# Shaping a minibinder against a plant leucine-rich repeat protein

Our target is a leucine-rich repeat protein with a plant-type N-terminal domain, from the flowering plant group Pentapetalae. The site lies toward its C-terminal end, where a short strand, loops and a helical stretch mix hydrophobic and charged side chains.

The target: MALPFTITALALACLWSSVSPDDQGEALFALRSSLRASPQQLSDWNLNQVDPCTWSQVICDEQKHVTSLTLSDMNFSSGTLSSGIGILKTLKTLTLKGNGITGEIPESIGNLSSLTSLDLEDNQLSGPIPPTLGNLSNIQFLTLSRNNLNGTVPDSLTGLSKLINILLDSNNLSGEIPQSLFDIPKYKYV

Our starting minibinder, 94 residues long: MKKKEIKLSDNAVVEQELGVSEDGKILYFRIRIKEKGKIVVQIFASIEVNEDGEIVNKEPYTLLFNATEEYRELAEKLVEEAEKKLEKEAEKLK

Computed backbone of the complex, before any changes:
Amino acid sequence: MALPFTITALALACLWSSVSPDDQGEALFALRSSLRASPQQLSDWNLNQVDPCTWSQVICDEQKHVTSLTLSDMNFSSGTLSSGIGILKTLKTLTLKGNGITGEIPESIGNLSSLTSLDLEDNQLSGPIPPTLGNLSNIQFLTLSRNNLNGTVPDSLTGLSKLINILLDSNNLSGEIPQSLFDIPKYKYV
Amino acid sequence: MKKKEIKLSDNAVVEQELGVSEDGKILYFRIRIKEKGKIVVQIFASIEVNEDGEIVNKEPYTLLFNATEEYRELAEKLVEEAEKKLEKEAEKLK
């Protein structure tokens, strides 16, 4: 006795219609939650879509990979950064400037191997600068100014050969800045 | 290569350097603010010129802070001055 074709067709149709958000959308939605966004903020960010590429403040490439996230001056007071953001391996620009964001910079930001610009300026971030920021081999612009960061400037940053700008002022950093940071760029000049 | 030092206080100086790369293709301006002999701000601005003297690339500035707001404001003004100087030097190559 064979199973009815309609049961098999319905099972395939259910699988076909079962759409999950991709990992990027899940990571960004977790960030929206950790930032404690109000119902009016980022309200178009939702898990009913396969990818986040139509979400406001999000830019993707042609392969639907997130390349830019810009959340500037949106008042996320008492919000924090989700470590899940570290899965966005194609992210080139991350800007969370001027939001009142608290907590520590997640070490997982160091996983953003395509990142060229990181701007966390003008928040309430605390704790150390993660040494894992030294893994950002493509970073050109690193702005951590106007936070409550403490500890020292990690030596791991001295290996970042593409750095153009590092802004660390208006924090509670201690110790000396590794002076070899000032040898960037590494061209010979007469 | 031109070097200039400006004393801001007993413990703070501005060092300015205008120069050319060894291959002659890059004109640069470097500004360092030092406190007690330690660099606390550096600005590096450069332009790349082709064989016809045309600007083919401008590098963004390097600005490193462990400094006061006054040093940030000074650095911004010096960046504007550096851009003007580099453009003038590039015009001499045409």

Every structure here is a computer model, and every effect on binding is judged from such models, with nothing measured. We compare each design with the parent, the best design up to that point.

## The edge strand and its surroundings

We begin with Pro60Ser + Tyr61Phe, which is predicted to be beneficial. The binder's Pro60 rests against target Ile164, while Tyr61 only grazes the surface. Ser60 makes little contact, but Phe61 settles among target Leu163, Ile166 and Ile184, and binder Phe65 gains a backbone hydrogen bond to target Asp169. Shedding a hydroxyl may suit this greasy patch, and removing proline may help the strand, but we cannot separate the two. This becomes the parent.

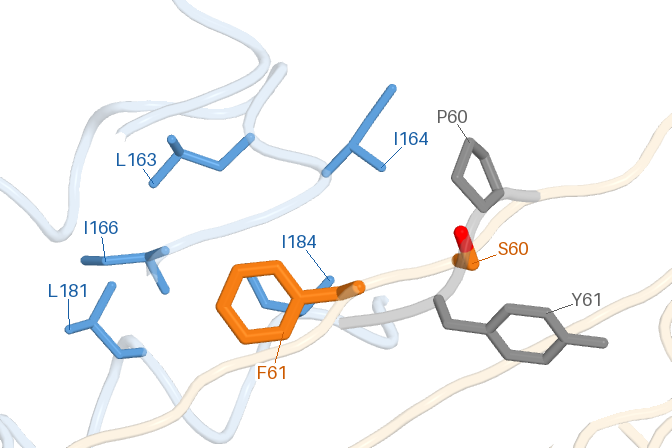
Pro60Ser + Tyr61Phe near target Leu163, Ile164, Ile166 and Ile184, with old side chains in gray (overlaid on the new pose), new ones in orange and target residues in blue. These views use one predicted model apiece and draw its polar contacts as dashes; some don't hold up in repeat predictions, and the text doesn't count them.

With Arg30Glu + Val56Ile, predicted affinity increases. Neither position holds a lasting contact with the target, before or after. Binder Lys38 now reaches target Glu176, while binder Phe61 loses target Ile184, so the contacts offer no clear explanation. We keep both replacements.

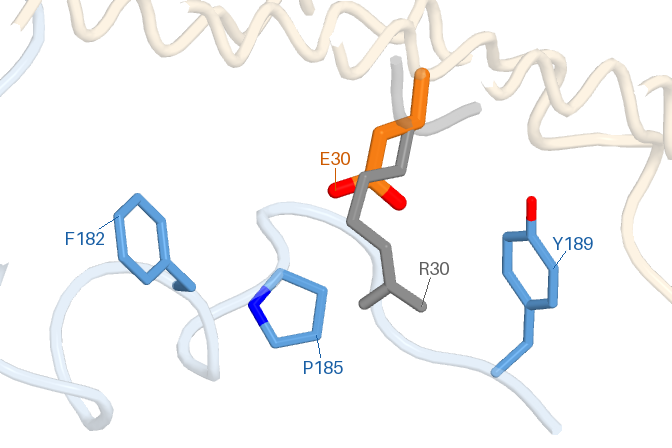
Arg30Glu, with target Phe182, Pro185 and Tyr189.

## Around the target's helical stretch

Phe44Met + Arg72Phe scores far below the parent. In the parent, binder Phe44 lies against target Tyr187, and binder Arg72 forms a salt bridge with target Asp169. The new design cannot be placed reliably on the target, so we have no new contacts to read. Losing either the ring or the charge could be responsible, and the parent stays.

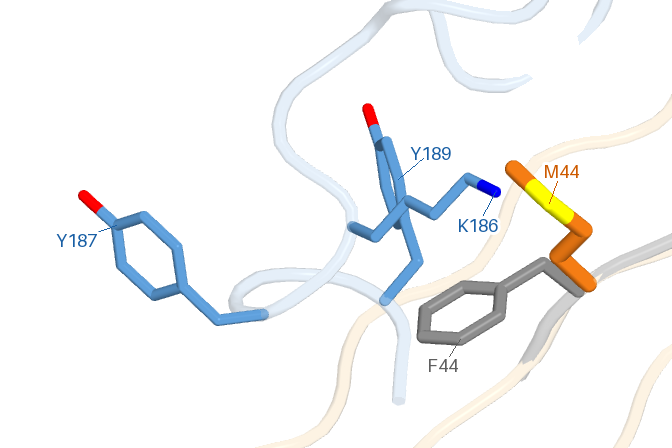
Phe44Met, with target Lys186, Tyr187 and Tyr189.

Gln42Tyr is expected to be a much stronger binder. Both side chains meet target Phe182, but a tyrosine ring plausibly covers that aromatic surface better than a flexible amide does. Nearby, binder Phe61 picks up target Ile164 and Ile184, although binder Leu63 leaves Phe182. Here the credit belongs to a single replacement, and we carry it forward.

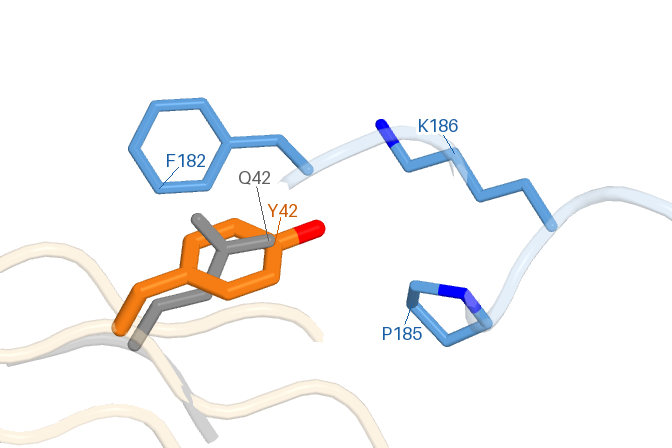
Gln42Tyr, with target Phe182, Pro185 and Lys186.

Under Tyr42Val + Leu64Val, the modelled interface deteriorates sharply. Val42 still touches target Phe182. Val64, like the leucine, hydrogen-bonds through its backbone to target Ile166 and Leu168 and lies against Leu167 and Asp169. But both side chains are smaller, and binder Phe61 loses target Ile184. Thinner packing is a likely cause, and new salt bridges elsewhere do not make up the loss. We discard the pair.

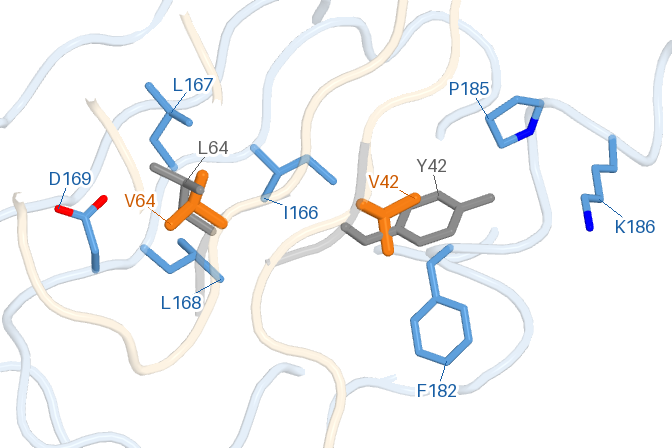
Tyr42Val + Leu64Val, with target Phe182 and the stretch from Ile166 to Asp169.

## The hydrophobic center and the periphery

Ile39Met + Leu63Met is predicted to be strongly deleterious. Binder Ile39 touches target Ile177 and Phe182, whereas Met39 keeps only Phe182. Met63 retains the leucine's partners, target Ile166, Ile177 and Leu181. Flexible methionines may fit less snugly than branched side chains, though so small a change in contacts hardly explains the drop. The parent stands.

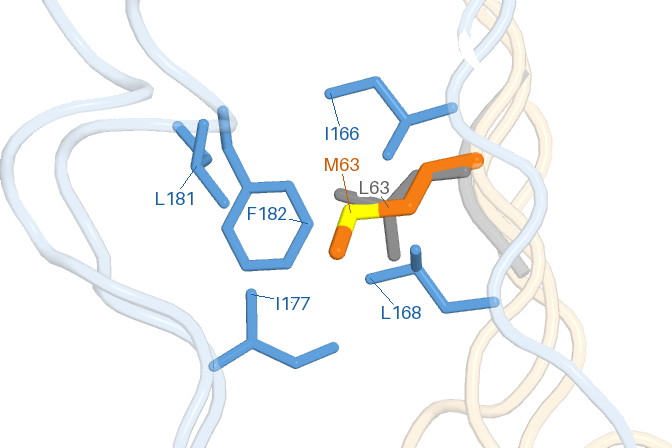
Leu63Met, with target Ile166, Ile177 and Leu181.

Next, Ala45Ile + Tyr71Gln scores above the parent. Neither position engages the target in either form. Binder Phe65 regains its backbone hydrogen bond to target Asp169, while binder Arg72 comes near the similarly charged target Arg146. Any benefit is presumably indirect, perhaps through the binder's own fold. Both replacements stay.

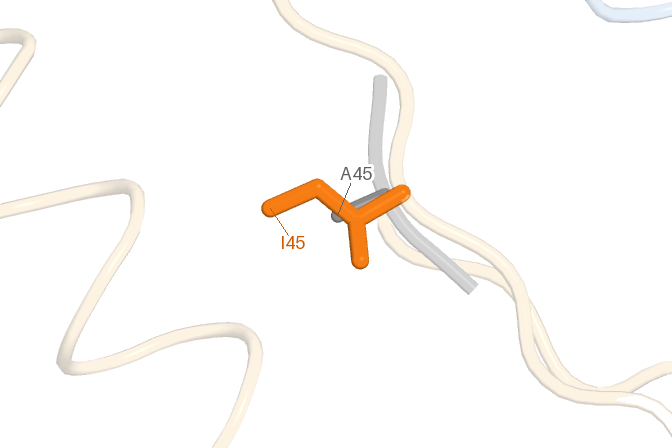
Ala45Ile, with no target residue near enough to draw.

Val20Arg is predicted to be neutral. In this parent, binder Val20 has no persistent partner on the target, and the arginine finds none either. We keep valine.

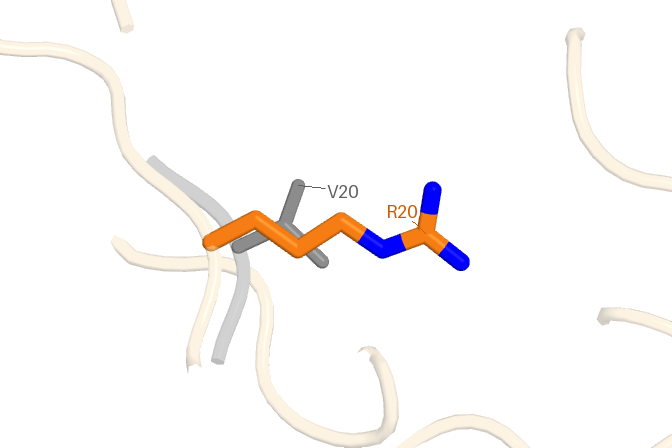
Val20Arg, with no target residue close enough to show.

For Glu30Ile + Leu63Phe, predicted affinity decreases. In this parent, binder Glu30 has a salt bridge with target Lys186, which isoleucine cannot make. Phe63 keeps the leucine's contacts and adds target Phe182, but binder Lys38 and Ile39 lose target Glu176 and Ile177, respectively. The missing charge or crowding by the ring could each be the cost. We take neither forward.

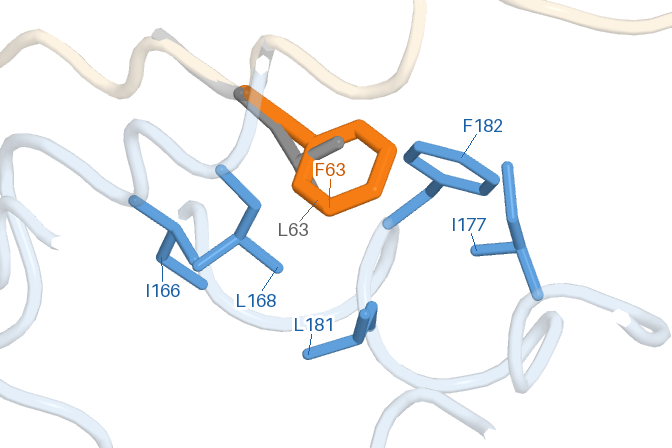
Leu63Phe, with target Ile166, Ile177, Leu181 and Phe182.

Phe44Trp + Glu69Gln leaves the modelled interface about as good as before. Trp44 keeps the phenylalanine's contacts with target Pro185 and Lys186 but loses Tyr189. Gln69 gives up both a salt bridge to target Arg146 and an unfavorable approach to target Asp169, effects that may cancel. The parent is unchanged.

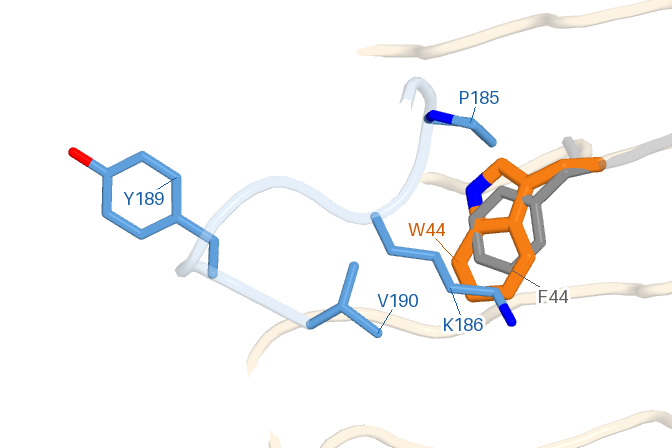
Phe44Trp, with target Pro185, Lys186 and Tyr189.

## The target's loop and neighboring strand

Lys38Phe scores level with the parent. Either side chain leans on target Glu176, which suggests that this contact does not need a positive charge. Binder Ile39 and Phe65 slip away from target Ile177 and Gly175, respectively, at no evident cost. Lysine stays.

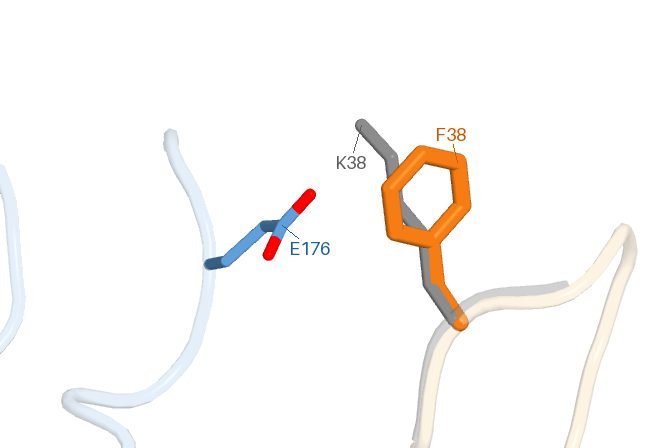
Lys38Phe beside target Glu176.

Ile39Leu + Phe65Met is expected to be a far weaker binder. Leu39 preserves the contacts with target Ile177 and Phe182. Binder Phe65 spreads across target Val153, Leu173, Gly175 and Ile177, whereas Met65 loses Gly175, along with the backbone hydrogen bond to Asp169. That points toward the missing ring, though this pair cannot prove it. We set it aside.

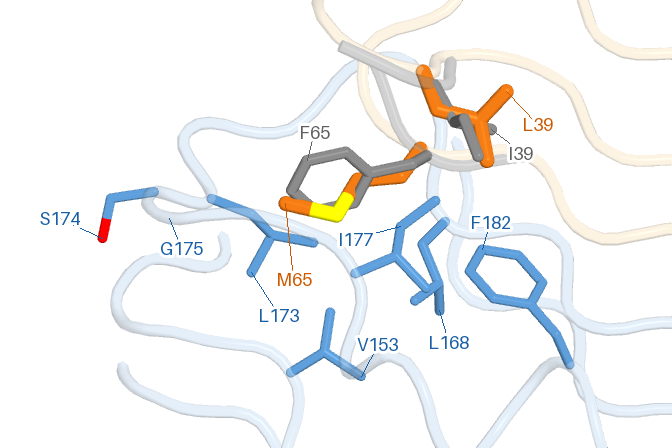
Ile39Leu + Phe65Met, with target Val153, Leu173, Gly175, Ile177 and Phe182.

With Glu59Arg + Leu64Ile, the modelled interface improves. Binder Glu59 forms a salt bridge with target Lys188. Arginine instead hydrogen-bonds to the backbone of target Ser161 and Leu163 and rests against Pro185. Ile64 keeps the leucine's contacts, and binder Asn66 gains a hydrogen bond to the backbone of target Leu173. Arginine's reach and isoleucine's preference for strands could both contribute. This is our new parent.

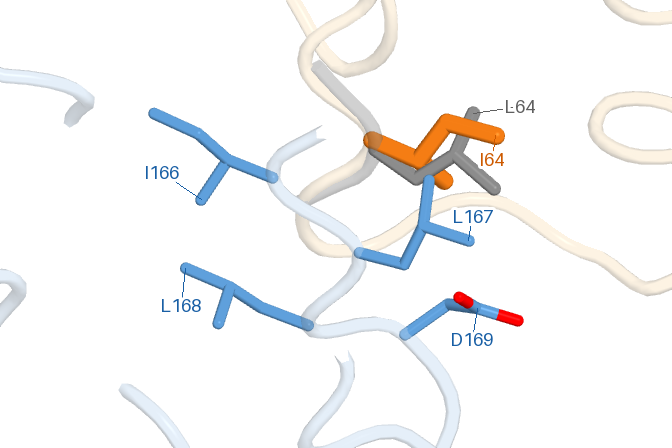
Leu64Ile, with target Ile166, Leu167, Leu168 and Asp169.

Tyr42Trp + Phe65Ile is predicted to be deleterious. Trp42 extends beyond target Phe182 to Pro185 and Lys186. Ile65, however, touches only target Leu168 and Ile177, giving up most of the loop and the backbone bond to Asp169. Binder Leu63 also loses target Ile177 and Leu181. Again we suspect the loss of Phe65, although the bulkier tryptophan may share the blame. We keep the parent.

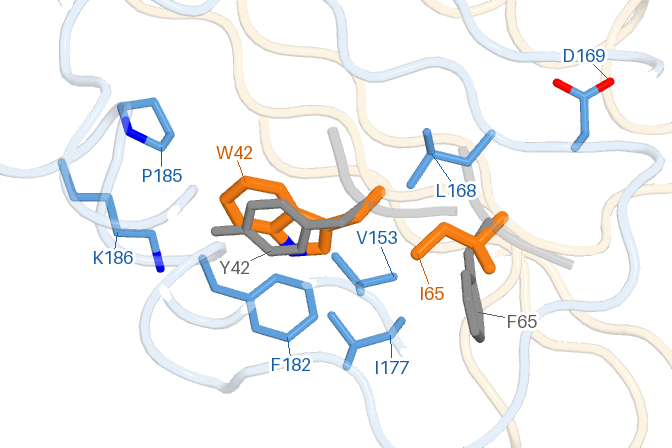
Tyr42Trp + Phe65Ile, with target Val153, Leu168, Ile177, Phe182 and Pro185.

Ile39Asn leaves predicted affinity essentially unchanged. Asparagine keeps target Phe182 but loses Ile177, and binder Arg32 moves against Phe182. So position 39 appears tolerant, which shifts suspicion for the earlier drops toward Leu63Met and Phe65Met. We retain isoleucine.

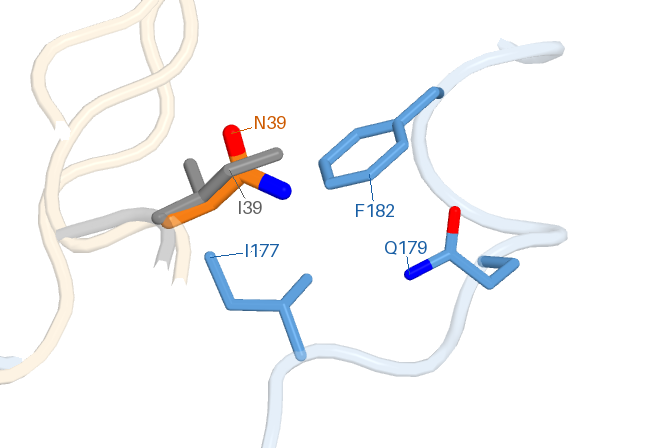
Ile39Asn, with target Ile177, Gln179 and Phe182.

## What this target wants

The best design overall comes from the Glu59Arg + Leu64Ile step. It also carries Arg30Glu, Gln42Tyr, Ala45Ile, Val56Ile, Pro60Ser, Tyr61Phe and Tyr71Gln. It scores far above the start, and its interface is predicted with confidence.

Its sequence: MKKKEIKLSDNAVVEQELGVSEDGKILYFEIRIKEKGKIVVYIFISIEVNEDGEIINKRSFTLIFNATEEQRELAEKLVEEAEKKLEKEAEKLK

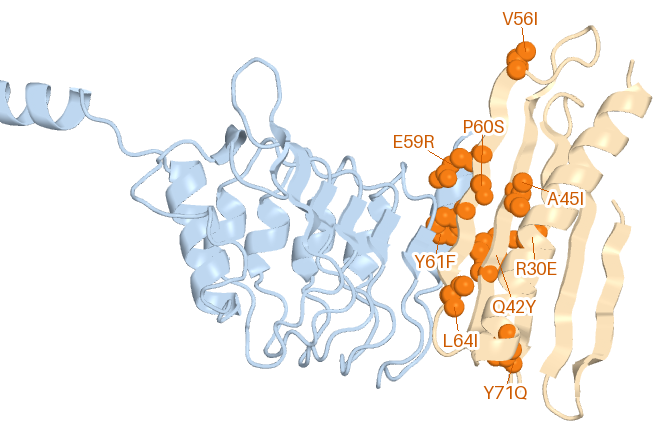
The final complex, with the target in pale blue, the binder in pale orange and side chains that differ from the start as orange spheres.

The predictions favor a binder strand that pairs with the target's backbone, with Thr62, Ile64 and Phe65 hydrogen-bonding along target Ile164 to Asp169. Hydrophobic side chains fill in around it: Phe61 against target Leu163, Ile166 and Ile184, Leu63 against Ile166, Ile177 and Leu181, and Phe65 across the loop from Leu173 to Ile177. Binder Tyr42 over target Phe182 has the clearest individual support, and position 44 appears to accept either phenylalanine or tryptophan beside target Pro185 and Lys186.

At the rim, the favored design places binder Glu30 against target Lys186, Arg72 against target Asp169, and Arg59 against exposed target backbone. Binder positions 20, 38 and 39 leave some freedom.

The predictions argue against swapping out the binder's Tyr42, Leu63 or Phe65, or removing the ring at 44 together with the charge at 72. Those warnings all come from paired replacements, so each position remains a suspect rather than a proven cause.